A nanobody against a MazG-like NTP pyrophosphohydrolase domain

The starting design is a nanobody (VHH), numbered sequentially along its chain, that lies across helices and adjoining loops of an NTP pyrophosphohydrolase MazG-like domain-containing protein. The structures are computed, and every effect described here rests on a prediction of the interface, with nothing measured.

Target sequence: MIRHLIDDVIVWFHERNIAKGNGDGQVKKLLEEVYEFQEAHQNHNDFEAKDGIGDIMVVLIGYCLQRGWTIEECLQQAYDEIKTREGHVNDEGIFVKECKDGQCKI

Starting nanobody: QVQLQESGGGLVQAGGSLRLSCAASGRISSFKNIGWYRQAPGKERELVATILKVGYPVYADSVRGRFTIARDNAKNTVYLQMNSLNPEDTAVYYCNALRLTEGGDSVDEYWGQGTQVTVSS

The two are predicted to dock like this:
């Protein structure tokens, strides 16, 4: 279960005195980590790509903490939107949602 | 502005229990988190437990399973139930709260004065 690791990350932010951020720093860090992850994927570096996924998750947990949220409630909100979403899989293997009445949400 | 006042510290033998209280002068449901840090002599201050805004509790690994944090919004008080205490739990315990300002542009931090917990072997 991932819950224990999420708690440990939250403790880590508190012990380094960064739980009191407002989210701005985590957004900047997120962009950096996504770029590094993309580079690892493009270079076929599985070790660095796995590290990149973990680093992104740490940043997301930290952002949620700084905003007073849990990462679980954010994931639940997203899942509630997608669980009934209709669409199809395109030629790149990507799910493409149907737009109804010109209103699309990602 | 917001004042945090701890109580419930004291001397206890190993294996014993204590319950700490942190009374807030403001509505505690408005904090993005409120909880407890501790600092032993010669050591850095460390997080013990905190409750996130939605009521979700988080614990440091060293206290998980032994300590329980609880929030009473009606009394504007946060409690730390400490069971199975050992000498390594000896420290000054501080209440701490964080609150996002209106608009989310900055965070205010509040500290209590601390309460001593001493666990004898």
């Amino acid at each position: 279960m991932i819950r224990h690791l999420i708690d440990d990350v939250i403790v880590w932010f508190h012990e380094r005195n960064i739980a009191k951020g407002n989210g701005d720093g985590q957004v900047k860090k997120l962009l950096e980590e996504v770029y590094e992850f993309q580079e690892a994927h493009q270079n076929h570096n599985d070790f660095e790509a796995k590290d990149g996924i973990g680093d992104i998750m740490v940043v997301l947990i930290g952002y949620c903490l700084q905003r007073g949220w849990t990462i679980e409630e954010c994931l639940q909100q997203a899942y509630d939107e997608i669980k009934t979403r209709e669409g199809h899989v395109n030629d790149e293997g990507i799910f493409v949602k149907e737009c109804k009445d010109g209103q699309c949400k990602i | 502005q917001v004042q945090l006042q701890e109580s419930g510290g004291g001397l206890v033998q190993a294996g014993g229990s204590l319950r700490l209280s942190c009374a807030a002068s403001g509505r505690i449901s408005s904090f993005k988190n409120i909880g407890w840090y501790r600092q032993a002599p010669g050591k850095e201050r460390e997080l013990v437990a905190t409750i996130l805004k939605v009521g979700y509790p988080v614990y440091a690994d060293s206290v998980r399973g032994r300590f329980t944090i609880a929030r009473d919004n009606a009394k504007n008080t946060v409690y730390l139930q400490m069971n199975s205490l050992n000498p390594e739990d000896t420290a000054v315990y501080y209440c701490n709260a964080l609150r996002l300002t209106e608009g989310g542009d900055s965070v205010d931090e509040y500290w209590g004065q601390g309460t001593q917990v001493t666990v004898s072997s």

The nanobody's framework meets the target's first helix: Tyr37 hydrogen bonds to His14, Leu47 rests on Val11 and His14, and Arg64 pairs with Asp8. From CDR2, Tyr56 reaches the target's Arg3 and Thr70, and Val58 lies against Asp7 and Ile10. Lys32 in CDR1 hydrogen bonds to target backbone, while CDR3 covers the target loop from Ala19 to Asn22, with its Glu109 forming a salt bridge to Lys20. Throughout, edited residues are the nanobody's and their partners are the target's.

The first candidate carries Val107→Thr in CDR3, and the predicted effect is positive. Valine sits against the target's Lys20 and Asn22. Threonine, nearly the same shape, gives up Asn22 but stays on Lys20 and hydrogen bonds to its backbone. A hydroxyl probably suits this polar loop better than a methyl does. This becomes the working design.

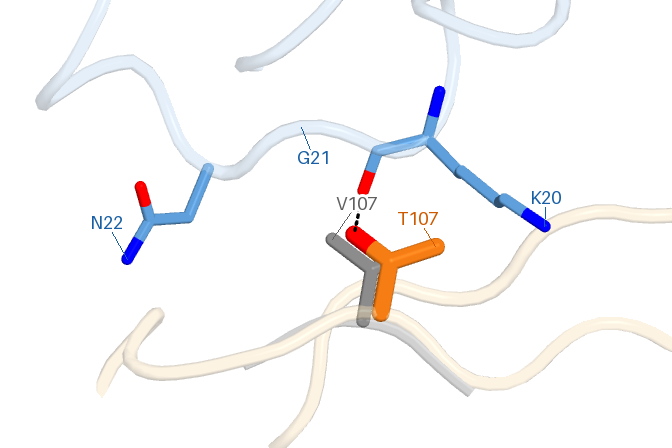
Val107→Thr beside Lys20, Gly21 and Asn22, with the old side chain gray, the new one orange and target residues blue. Only one of the repeated predictions is pictured each time, with dashes for its possible hydrogen bonds; some don't hold up in repeat predictions, and the text doesn't count them.

Combining Tyr56→Glu, Val58→Arg and Thr107→Tyr has a strongly negative predicted effect. The complex no longer settles into a reliable arrangement, so there are no new contacts to read. The edits replace a tyrosine bonded to Arg3 and Asp7, a valine against Asp7 and Ile10, and the threonine just gained. A glutamate near Asp7 could be repelled, but the blame cannot be divided, and all are dropped.

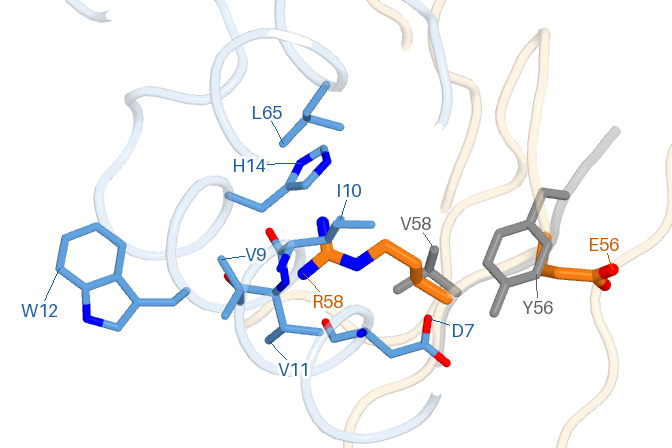
Tyr56→Glu and Val58→Arg laid onto the earlier design's pose, near target residues including Asp7, Ile10, Val11 and His14.

With Leu52→Phe in CDR2, the predicted effect is positive. Leucine only grazes the target's Ile10, Leu65, Trp69 and Thr70, whereas phenylalanine packs against all of them and Gly68. The larger ring seems to fill a mostly hydrophobic patch, outweighing the loss of a hydrogen bond from the nanobody's Lys32 to the Gly21 backbone. Phe52 joins the working design.

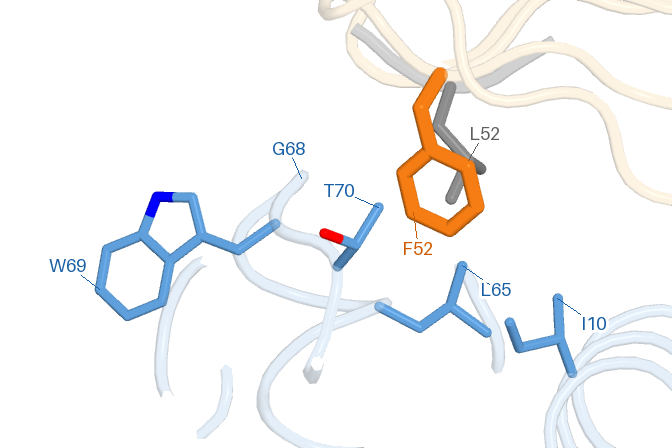
Leu52→Phe among the target's Ile10, Leu65, Gly68, Trp69 and Thr70.

Asp105→Tyr, in CDR3, is predicted to be neutral. The backbone hydrogen bond to Asn22 goes, and the ring leans on Arg67 instead. Nearby, the nanobody's Gly104 gains a backbone bond to Arg67, Lys32 shifts from Gln66 to the Leu65 backbone, and Phe52 loses Gly68. The exchanges apparently cancel, and Asp105 stays.

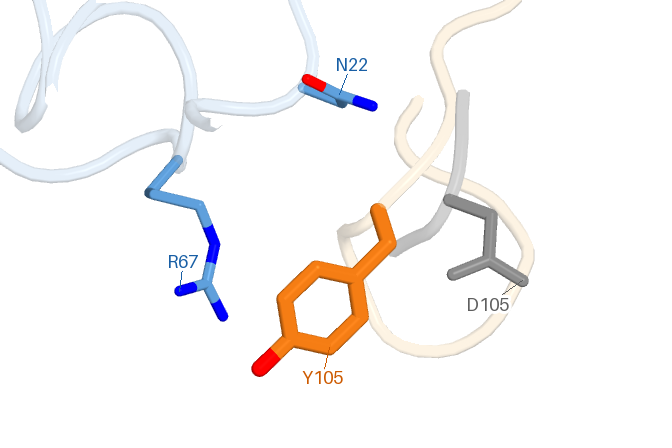
Asp105→Tyr with the target's Asn22 and Arg67.

For Thr50→Tyr in CDR2, the predicted effect is negative. Threonine rests on His14, and tyrosine keeps that contact while reaching Leu65, so the local contacts do not explain the decline. The ring may crowd the site, and the nanobody's Asp61 now approaches the like-charged Asp8, though that also happens in the neutral Tyr105 candidate. The working design keeps threonine.

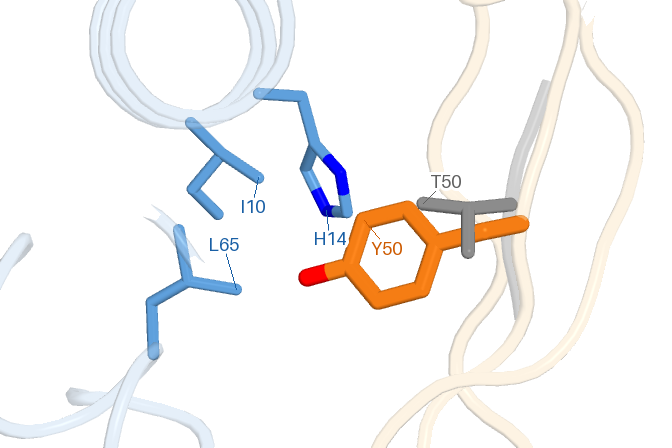
Thr50→Tyr near the target's Ile10, His14 and Leu65.

The next candidate, Leu98→Gly in CDR3, has a large negative predicted effect. Leucine lies against the target's Ala19, and with glycine there is no dependable pose. Removing the side chain takes away nonpolar packing and may also loosen the base of CDR3. Leu98 is retained.

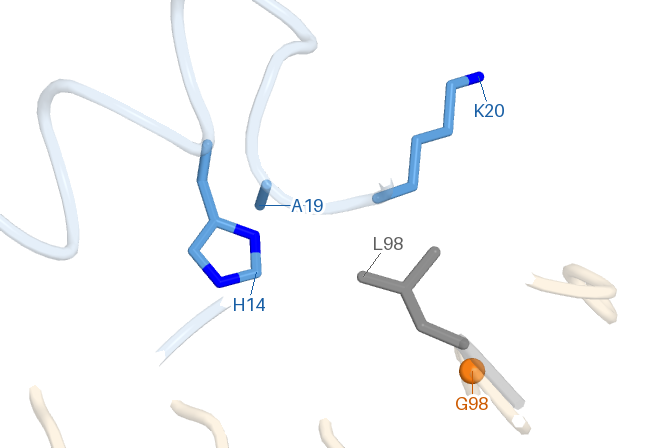
Leu98→Gly beside the target's His14, Ala19 and Lys20.

At Thr50→Lys the predicted effect is sharply negative. In place of threonine's compact contact with His14, the prediction offers no convincing complex. Taken with the tyrosine result, this suggests little room for a bigger side chain, and burying a charge would add to the cost. The edit is discarded.

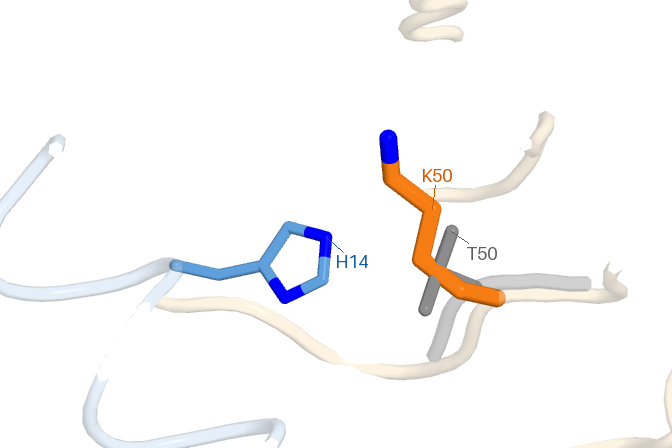
Thr50→Lys next to the target's His14.

Phe52→Leu, Leu98→Ile and Thr107→Ala together give a strongly negative predicted effect. The nanobody's placement becomes uncertain. The candidate gives up the ring on the hydrophobic patch and the hydroxyl bonded to Lys20, and it reshapes the side chain facing Ala19. Each could contribute, so isoleucine at 98 cannot be judged separately. None is carried forward.

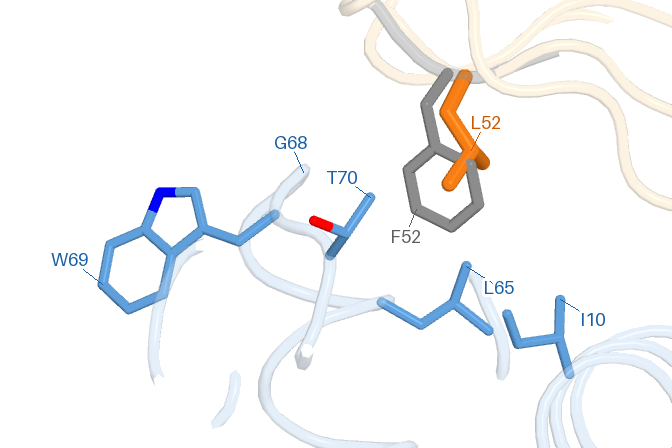
Phe52→Leu, one of this candidate's edits, with the target's Ile10, Leu65, Gly68, Trp69 and Thr70.

Tyr56→Arg in CDR2 yields a positive predicted effect. Tyrosine hydrogen bonds to Arg3 and Asp7. Arginine loses those bonds but still packs along Arg3 and Thr70, and it forms salt bridges with Asp7 and Glu72. Pairing with these acids evidently more than pays for approaching the positive Arg3. The working design takes Arg56.

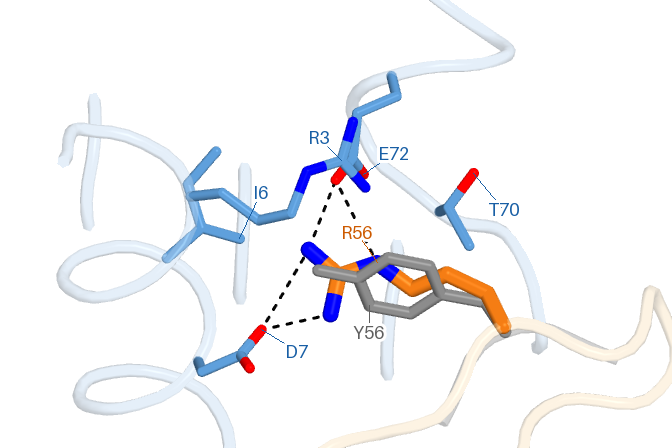
Tyr56→Arg among the target's Arg3, Ile6, Asp7, Thr70 and Glu72.

Asp105→Asn leaves the prediction essentially unchanged. Both residues hydrogen bond to Asn22 through their backbone, which is probably why removing the charge matters so little. The nanobody's Lys32 picks up a bond to the Leu65 backbone without evident benefit, and aspartate remains.

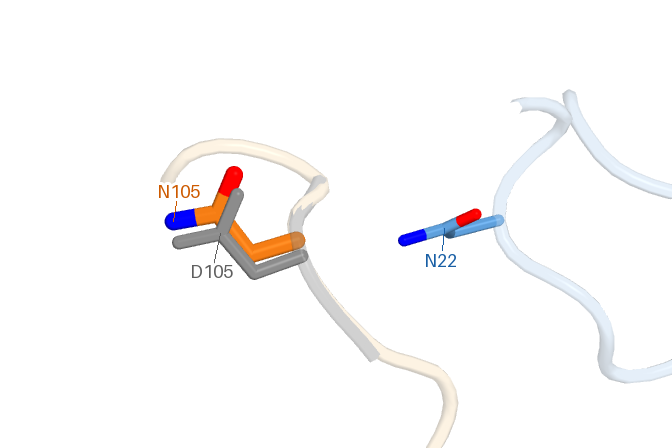
Asp105→Asn beside the target's Asn22.

In CDR1, Asn33→Asp has a neutral predicted effect. Asparagine hardly reaches His14 and Leu65, while aspartate hydrogen bonds to His14. The nanobody's Leu47 and Tyr59 also gain backbone bonds to Glu15 and Asp7. Why these additions bring no gain is unclear, although new polar contacts must repay the cost of shedding water. The working design is unchanged.

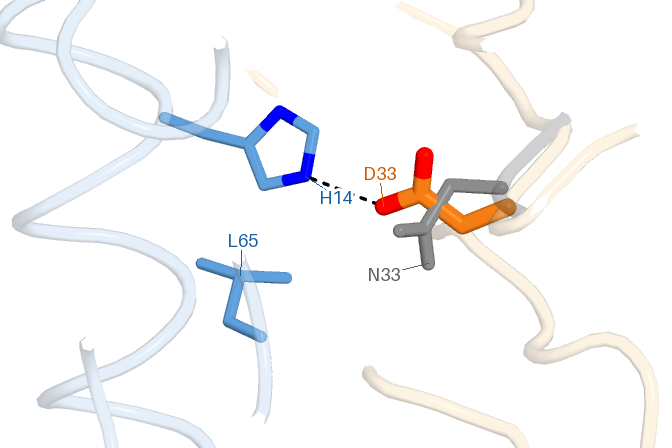
Asn33→Asp with the target's His14 and Leu65.

For the candidate with Arg56→Gln, Leu98→Ala and Glu109→Trp, the predicted effect is heavily negative. Glutamine still lies on Arg3 and Thr70 but loses the salt bridges to Asp7 and Glu72. Alanine has no consistent contact where leucine met Ala19. Tryptophan covers Ala19 and Lys20 at the expense of the salt bridge to Lys20. The added packing, including the nanobody's Val54 on Glu73, apparently cannot replace what the edits jointly remove, and they are set aside.

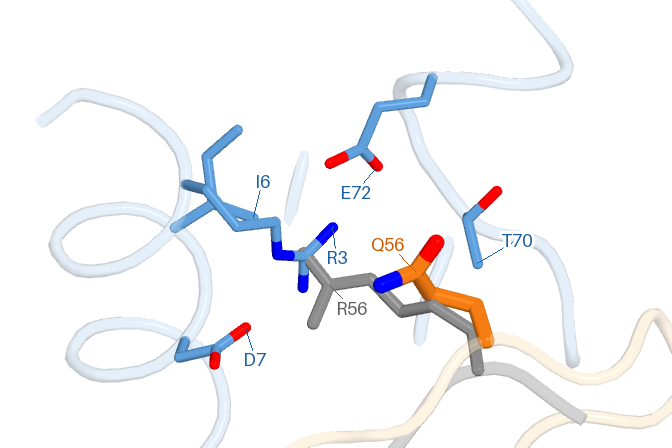
Arg56→Gln, one of this candidate's edits, with the target's Arg3, Ile6, Asp7, Thr70 and Glu72.

Val58→Asp in CDR2 produces a large negative predicted effect. Valine packs against Asp7 and Ile10, and with aspartate no trustworthy pose emerges. A carboxylate here would face both another acid and a hydrophobic side chain, a likely reason for the loss. Valine stays.

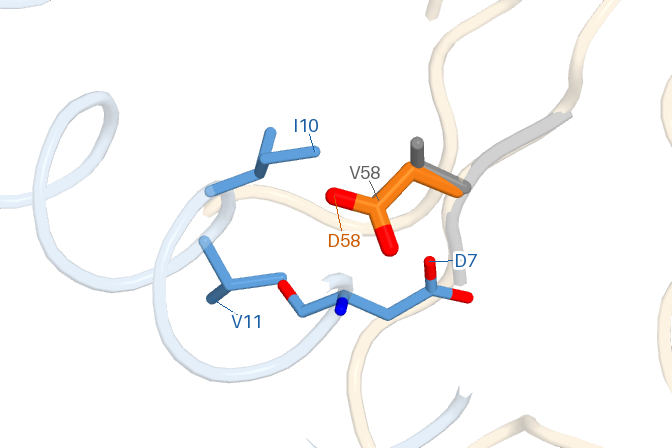
Val58→Asp laid onto the earlier design's pose, beside the target's Asp7, Ile10 and Val11.

When Asn33→Asp, Val54→Arg and Leu100→Ile are combined, the predicted effect is positive. Asp33 again bonds to His14, with the same backbone bonds from Leu47 and Tyr59, and the nanobody's Lys32 trades the Gln66 backbone for that of Leu65. Ile100 rests on Arg67 as leucine did. Arg54 forms a salt bridge with Glu73, which valine only brushed. Since Asp33 alone was neutral, that salt bridge is a plausible source of the gain, but no candidate isolates it. All three edits enter the working design.

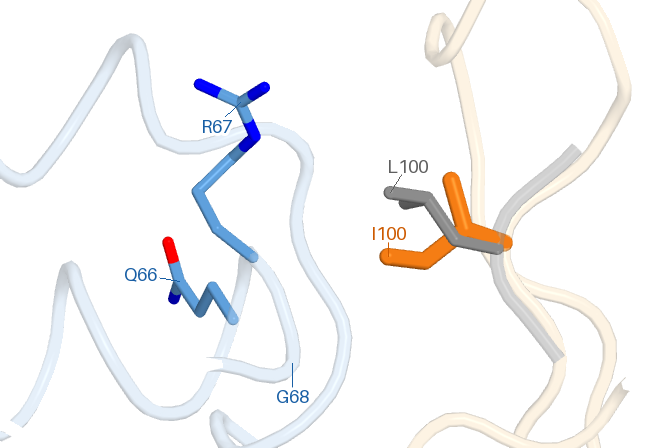
Leu100→Ile, one of this candidate's edits, beside the target's Gln66, Arg67 and Gly68.

Arg54→Lys makes no appreciable difference to the prediction. Lysine preserves the salt bridge with Glu73, suggesting that either long, positive side chain serves. Arginine is kept.

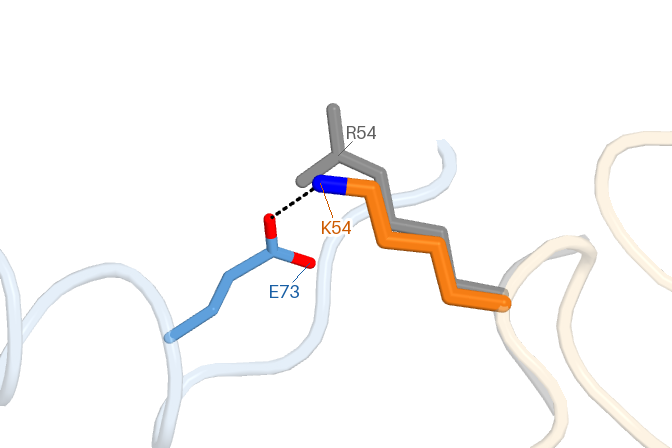
Arg54→Lys with the target's Glu73.

With Val58→Ala, the predicted effect is neutral. Alanine still touches Asp7 and Ile10, although the nanobody's Phe52 slips off Gly68. Set beside the aspartate result, this implies that the position tolerates losing bulk much better than gaining a negative charge. The working design retains Val58.

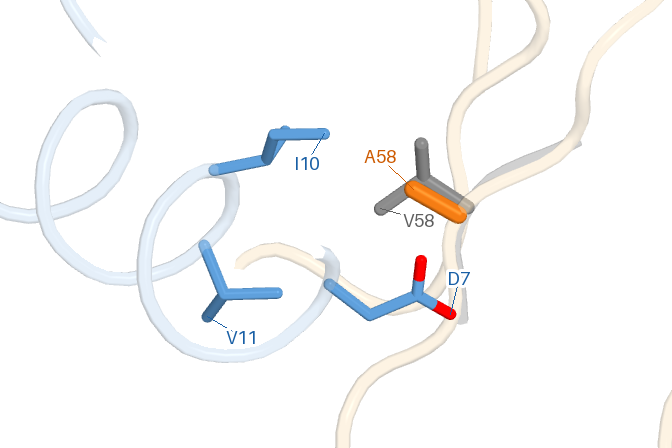
Val58→Ala near the target's Asp7, Ile10 and Val11.

The best design overall carries Asn33→Asp, Leu52→Phe, Val54→Arg, Tyr56→Arg, Leu100→Ile and Val107→Thr. Its interface is confidently modelled and is predicted to be far better than the starting one.

Final nanobody: QVQLQESGGGLVQAGGSLRLSCAASGRISSFKDIGWYRQAPGKERELVATIFKRGRPVYADSVRGRFTIARDNAKNTVYLQMNSLNPEDTAVYYCNALRITEGGDSTDEYWGQGTQVTVSS

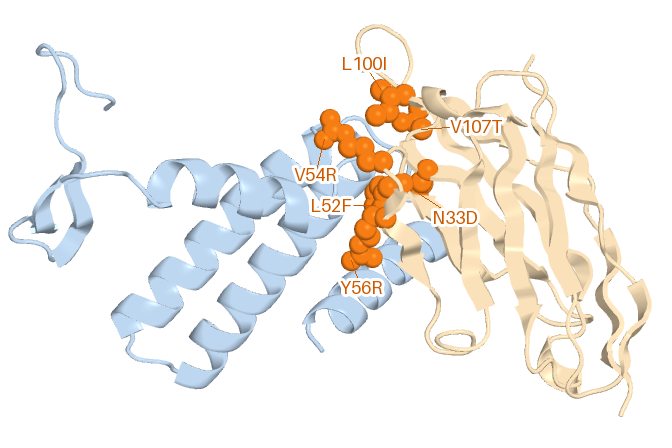
The final complex, with the target pale blue, the nanobody pale orange and side chains that differ from the start as orange spheres.

For this target, the predictions favor a hydrophobic contact flanked by complementary charges. Binder position 52 does best with phenylalanine on the patch around the target's Ile10, Leu65 and Trp69. Arginine at 56 pairs with Asp7 and Glu72, and arginine or lysine at 54 reaches Glu73, though that benefit is less certain. Along the target's Ala19 and Lys20, the favored design has leucine at 98 for packing, threonine at 107 and glutamate at 109 for the salt bridge. Its framework residues Tyr37, Leu47 and Arg64 sit on the first helix, but no edit tests them.

The predictions also favor a compact threonine at 50, against His14, and a small nonpolar residue at 58, against Asp7 and Ile10, while position 105 accepts aspartate, asparagine or tyrosine. They argue against a bulky or long charged side chain at 50, an acid at 58, and stripping the side chain from 98.